# Mutations in a minibinder against the ESAT-6-like protein of Williamsia

Target, the ESAT-6-like protein: MSELKVSTDEVSRASQSVRAAADSLDDRVRSLTERVDGLLNGGWKGQAADAFRKDWEQWLHGAKEVVGGLDSTSSLLASNASTYSDRESSNASSVGSSGSGLLNMDL

Starting minibinder: NKKKKKKKKLLKLIKKVRKEYDKQYLKKKKKKGGGGKNFMSKESFAGLLEILMELVELSFELNNEDVAEDVEDFLQFFLDIIKQ

All structures and outcomes here were computed predictions, and none was measured in a laboratory.

## 1. E54W+D70K

The predicted binding call for E54W+D70K was a loss. In binder helix 2, Glu54 had formed a salt bridge with target Arg28 and rested against Leu32. Tryptophan covered both and reached Ser31, but could not pair with the charge. In helix 3, Asp70 had grazed target Asp55, whereas lysine hydrogen-bonded to Gln58. The broken salt bridge may have outweighed these additions.

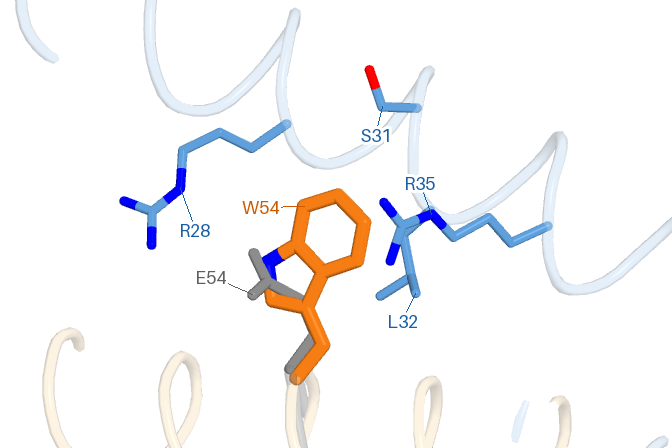
E54W near target Arg28, Ser31, Leu32 and Arg35, with the old side chain gray, the new one orange and target residues blue. Dashes in these pictures mark polar contacts in a single prediction; the description keeps to bonds found in a majority of the models.

## 2. L58H+F78V

L58H+F78V was likely a large setback, with no reliable pose predicted. Leu58 in binder helix 2 had lain against target Arg28 and Trp59, and Phe78 in helix 3 against Ala48. One mutation made a nonpolar contact polar and the other shortened a side chain, so either could have weakened the packing.

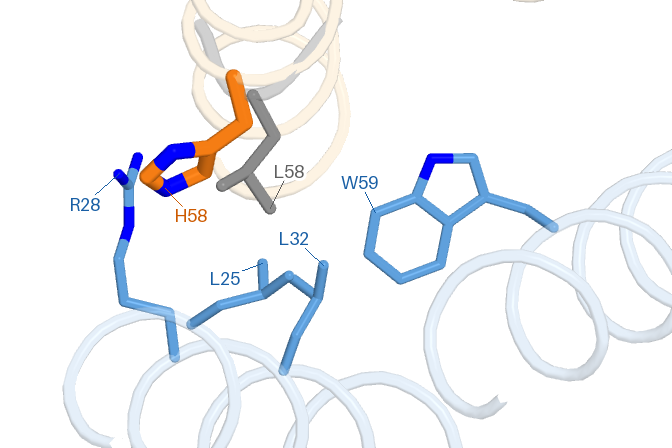
L58H laid onto the earlier pose, with target Leu25, Arg28, Leu32 and Trp59.

## 3. L62M

For the L62M variant, the predicted affinity improved. Leu62, late in binder helix 2, had packed only against target Leu25. Methionine kept that contact and added Trp59, Ala63 and Val66. Its longer, flexible side chain apparently reached hydrophobic surface that branched leucine could not. This candidate became the baseline.

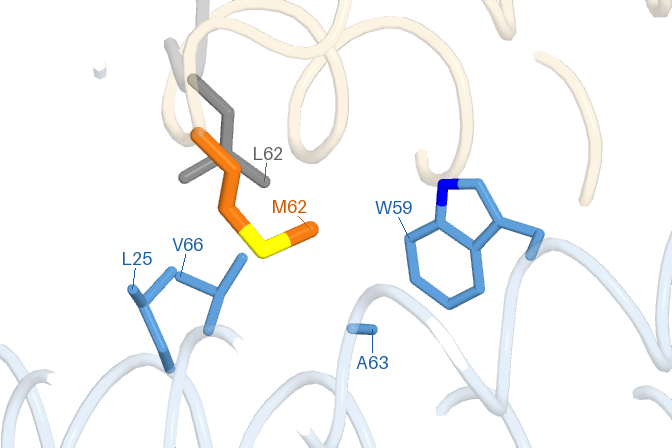
L62M with target Leu25, Trp59, Ala63 and Val66.

## 4. N63V

The N63V variant was predicted to bind more weakly than the baseline. Neither residue at this binder loop position held a persistent target contact, so contacts did not explain the loss. Valine may have suited the turn between helices 2 and 3 less well than asparagine.

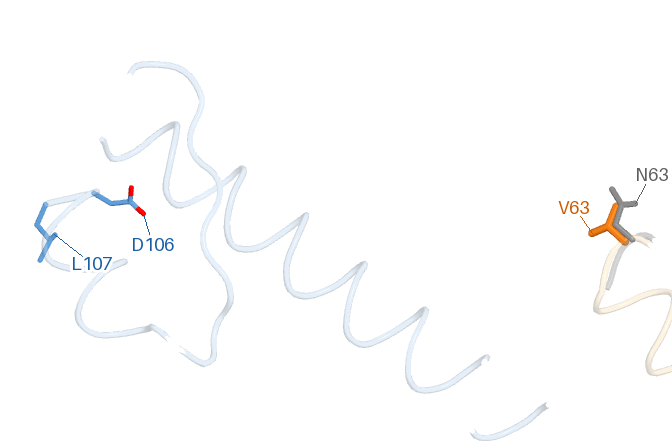
N63V with target Asp106 and Leu107.

## 5. K37E+E50V

The computed call for K37E+E50V was no change, and the baseline stood. Binder loop position 37 had no lasting target contact with either charge. In helix 2, valine replaced the salt bridge from Glu50 to target Arg35 with packing against the same arginine, suggesting that this charge pair was dispensable.

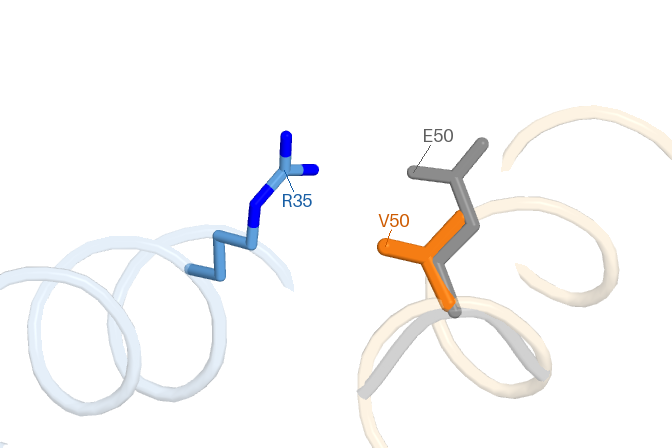
E50V with target Arg35.

## 6. M40F+L58A

M40F+L58A was predicted to be a severe setback and yielded no dependable pose. Met40, in a binder loop, had rested on target Trp44, where a rigid phenyl ring might have fitted poorly. Alanine removed most of the side chain with which binder Leu58 had met target Arg28 and Trp59. The two effects could not be separated.

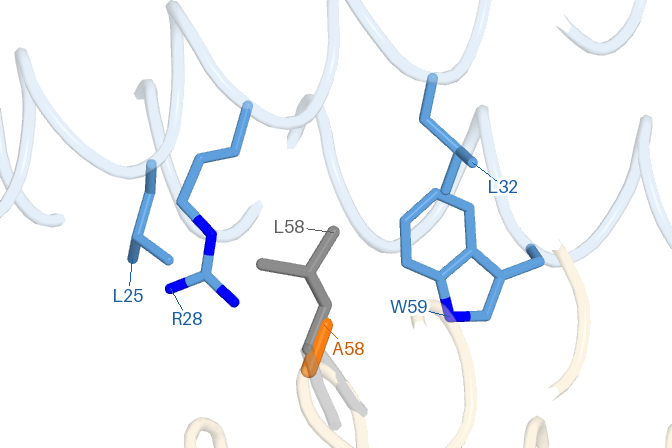
L58A placed on the earlier pose, with target Leu25, Arg28, Leu32 and Trp59.

## 7. L55H+I81V

For L55H+I81V, the modelled affinity held steady, and neither mutation was kept. At position 55 in binder helix 2, histidine packed against target Trp56 and Trp59 as leucine had, plausibly because its ring suited aromatic neighbors. In helix 3, Ile81 had contacted target Gln47 and Ala48, while the shorter valine only brushed Gln47.

Elsewhere, binder Val67 lost target Trp59, but binder Leu58, Phe74 and Phe77 gained target Val29, Trp44 and Ala48, respectively, perhaps in compensation.

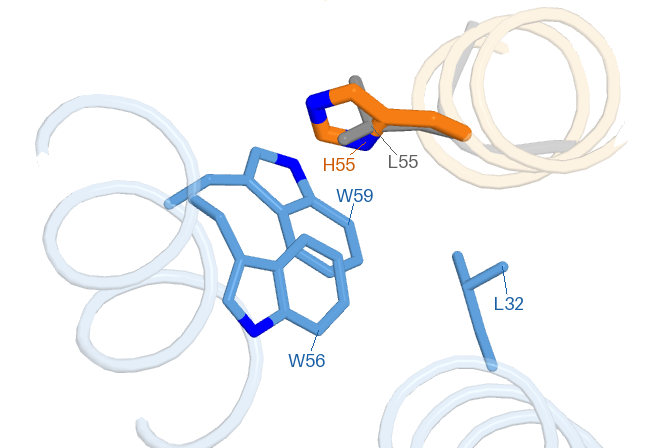
L55H with target Leu32, Trp56 and Trp59.

## 8. I51E+L58F

Predicted binding of I51E+L58F was far weaker than that of the baseline, and its pose was unresolved. Ile51 in binder helix 2 had nestled among target Leu32, Arg35, Val36 and Leu39. Burying a carboxylate in this mostly hydrophobic patch would be costly, although phenylalanine at binder position 58 also added bulk beside target Arg28 and Trp59.

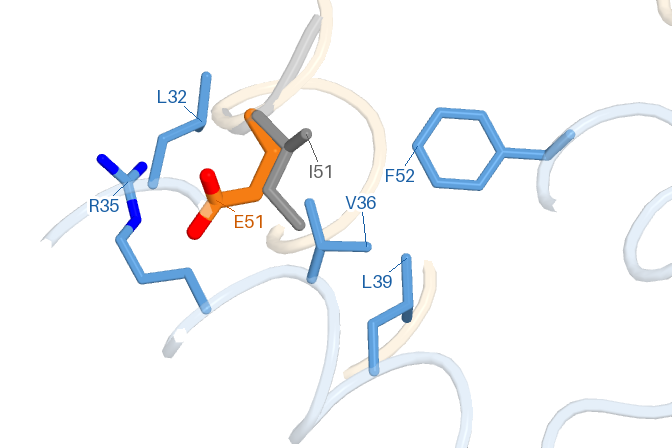
I51E laid onto the earlier pose, with target Leu32, Arg35, Val36, Leu39 and Phe52.

## 9. M40P+D73H

The predicted call for M40P+D73H was a gain. Proline retained the contact of binder Met40 with target Trp44, while position 73 in helix 3 had no stable target contact before or after. Binder Asn38 gained a hydrogen bond to the backbone of target Gln47, binder Phe77 gained target Ala48, and binder Phe78 moved from Ala48 to Trp44.

Proline may have stiffened the loop in a favorable shape, but neither mutation was tested alone. Both joined L62M in the baseline.

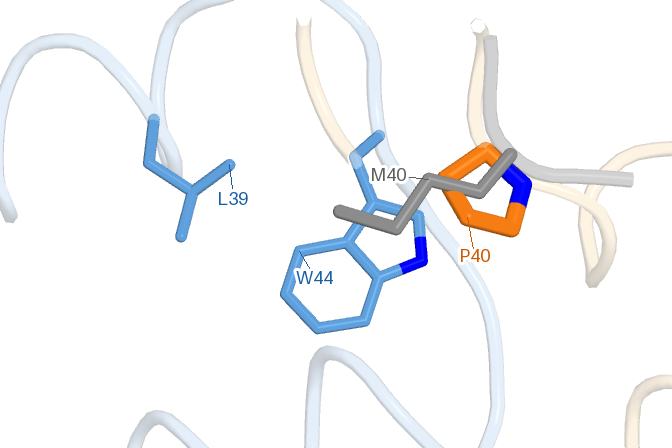
M40P with target Leu39 and Trp44.

## 10. E50W

E50W was likely a major setback for predicted binding. Tryptophan in binder helix 2 lay against target Arg35 in place of the salt bridge. Binder Leu52 lost target Phe52, while binder Phe78 regained Ala48. Since valine had been tolerated at position 50 alongside K37E, the bulk of the ring seemed a likelier cause than the missing charge.

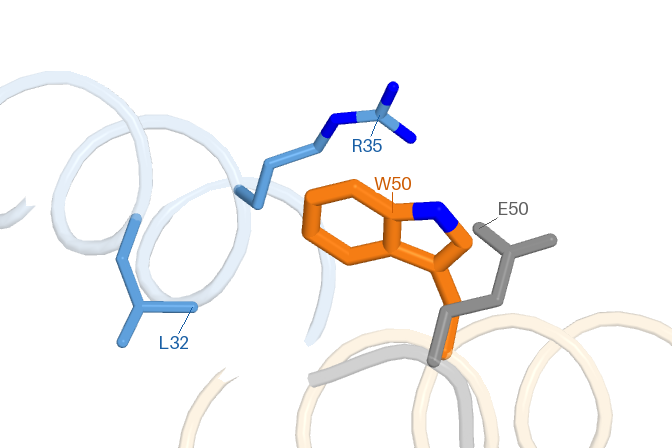
E50W with target Leu32 and Arg35.

## 11. F74M

With F74M, the computed affinity stayed level, and the baseline was retained. Phe74 in binder helix 3 had covered target Ala51 and Phe52; methionine kept Phe52 and extended to Asp55, Trp56 and Trp59. Binder Asn64, Val67 and Asp70 gained target Val66, Gly62 and Gln58, respectively. However, binder Ile51 and Leu52 lost target Phe52, and binder Phe77 lost Gln47. The packing appeared to have shifted without net benefit.

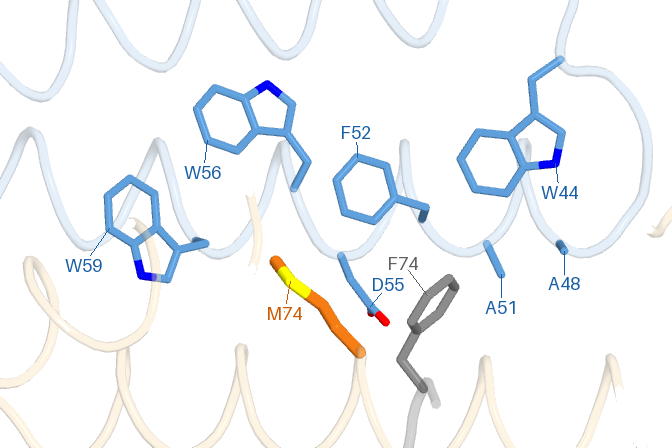
F74M with target Trp44, Ala48, Ala51, Phe52, Asp55, Trp56 and Trp59.

## 12. E57R

The E57R variant was predicted to bind on par with the baseline and was not adopted. Glu57 in binder helix 2 had only skimmed target Arg28. Arginine brought a like charge close to it, while binder Phe78 regained target Ala48. Solvent may have screened the repulsion at this peripheral position.

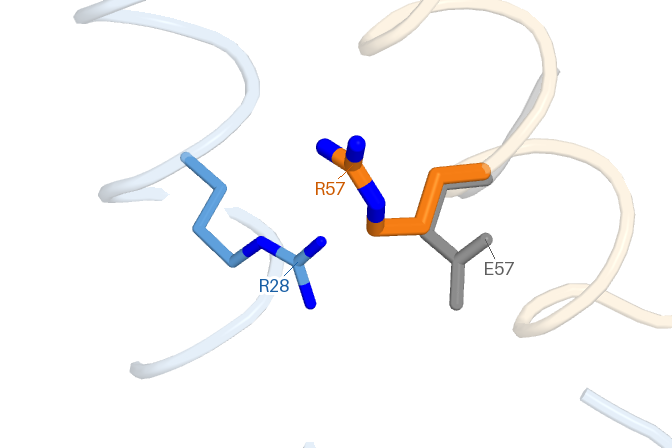
E57R with target Arg28.

## 13. S44D+V67L

The modelled call for S44D+V67L was no change, leaving the baseline in place. Ser44 in binder helix 2 had lightly touched target Leu39, Gly42 and Trp44; aspartate packed against Leu39 alone. In helix 3, the longer leucine added target Gly62 and Ala63 to the Trp59 contact of Val67.

Binder Leu55, Asn64 and Asp70 also gained contacts, but binder Leu52 lost target Phe52 and binder Phe77 lost Gln47 and Ala48. As with F74M, gains early in helix 3 seemed to be offset near its end.

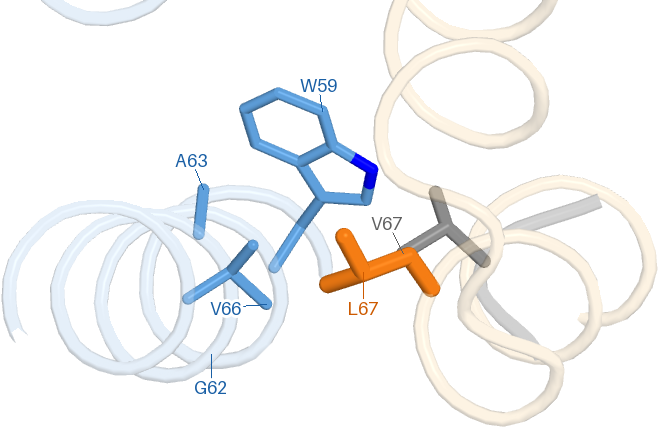
V67L, with the old binder laid onto the new pose, beside target Trp59, Gly62, Ala63 and Val66.

## 14. N38M+L48M

N38M+L48M was likely a setback for predicted binding. In the binder loop, methionine could not reproduce the hydrogen bond from Asn38 to the backbone of target Gln47, and merely brushed Trp44, Lys45 and Gln47. In helix 2, Met48 kept leucine's contacts with target Trp44 and Phe52 but lost Leu39. Either loss could have mattered.

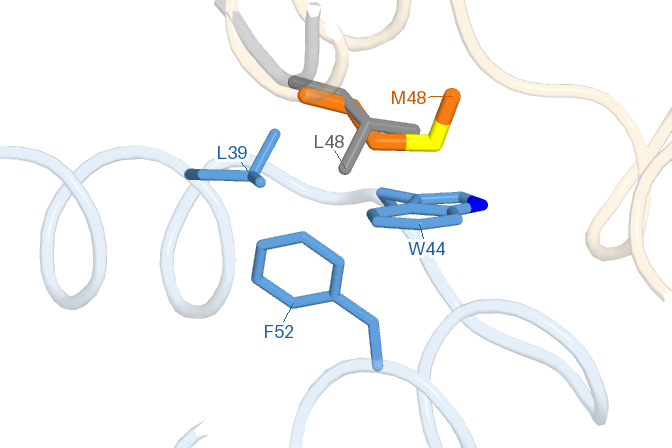
L48M with target Leu39, Trp44 and Phe52.

## 15. E54W+E57A

For E54W+E57A, the predicted affinity declined sharply, and no trustworthy pose emerged. The mutations removed neighboring acids from binder helix 2: Glu54, which had paired with target Arg28 and touched Leu32, and Glu57, which had grazed Arg28. Trp54 had allowed a pose in candidate 1, and Glu57 had been replaceable in candidate 12. Losing both acids may therefore have compounded the damage, although the backgrounds differed.

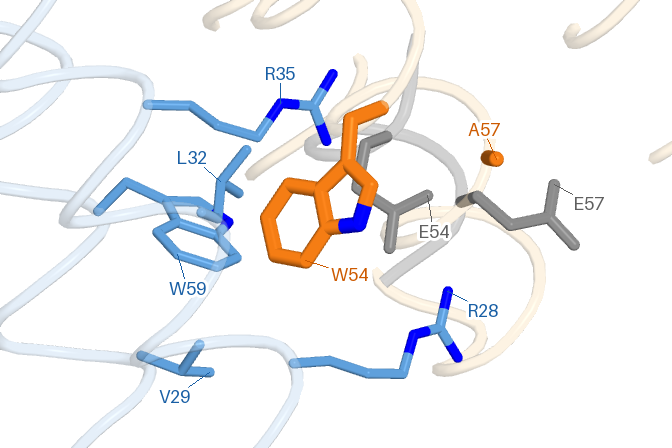
E54W+E57A placed on the earlier pose, with target Arg28, Val29, Leu32, Arg35 and Trp59.

## 16. E54D+L58F

Computed binding of E54D+L58F was weaker than that of the baseline. In binder helix 2, the shorter Asp54 paired with target Arg35, giving up Arg28 and Leu32. Phe58 kept leucine's contacts with target Arg28 and Trp59 and added Leu25. Binder Met62 lost target Ala63 and Val66, possibly displaced by the ring, while binder Phe74 gained Ala48.

Neither mutation could be blamed alone. Because Phe58 permitted a pose here, I51E became the stronger suspect in candidate 8.

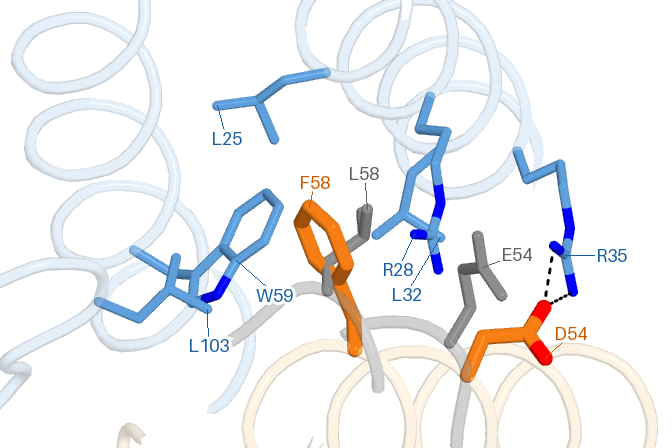
E54D+L58F with target Leu25, Arg28, Leu32, Arg35, Trp59 and Leu103.

## 17. L55E+L58N

The predicted call for L55E+L58N was a large loss, without a credible pose. In binder helix 2, Leu55 had lain against target Trp56 and Trp59, and Leu58 against Arg28 and Trp59. Charged and polar replacements probably deprived the tryptophans of nonpolar cover while being costly to strip of water.

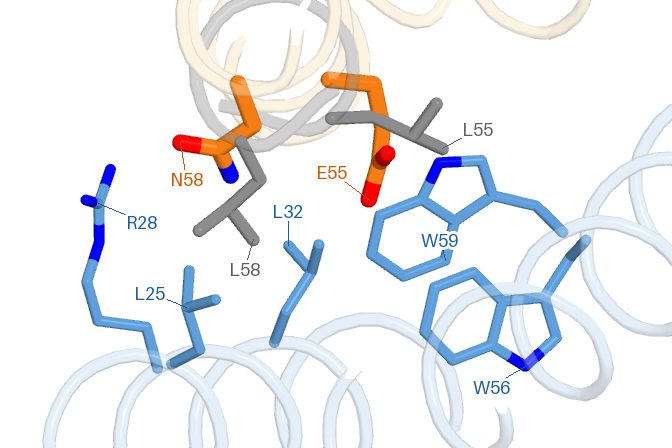
L55E+L58N laid onto the earlier pose, with target Leu25, Arg28, Leu32, Trp56 and Trp59.

## The final design and the preferences of the target

The best design was candidate 9, carrying M40P+L62M+D73H. It had a confidently modelled interface and was predicted to bind better than the start.

Final sequence: NKKKKKKKKLLKLIKKVRKEYDKQYLKKKKKKGGGGKNFPSKESFAGLLEILMELVELSFEMNNEDVAEDVEHFLQFFLDIIKQ

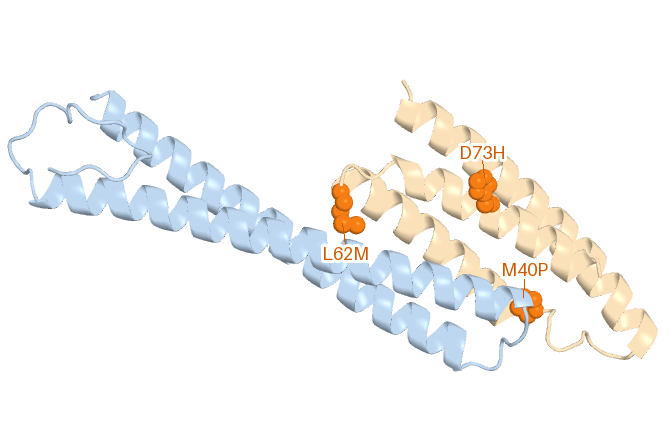
The final complex, with the target pale blue, the binder pale orange and side chains differing from the start as orange spheres.

The predictions favored a nonpolar face on binder helix 2, formed by Leu48, Ile51, Leu55, Leu58 and Met62, along the target surface containing Leu25, Leu32, Leu39, Phe52, Trp56 and Trp59. Long, flexible methionine at position 62 gave the only gain traceable to a single mutation. Every candidate replacing Leu58 fared worse, though each carried another mutation, whereas position 55 accepted histidine alongside I81V.

Around this face, the models favored binder glutamates at 54 and 61 paired with target Arg28, although Glu61 was never varied. The preferred binder loop placed Pro40 against target Trp44 and Asn38 at the Gln47 backbone. In binder helix 3, Val67, Phe74, Phe77, Phe78 and Ile81 supplied further nonpolar cover, and extra reach at 67 or 74 brought no net gain.

The predictions argued against tryptophan at binder position 50 and valine at loop position 63. On the less direct evidence of paired mutations, they also disfavored acids at 51 or 55, small or polar residues at 58, and giving up the salt bridge from binder Glu54 to target Arg28.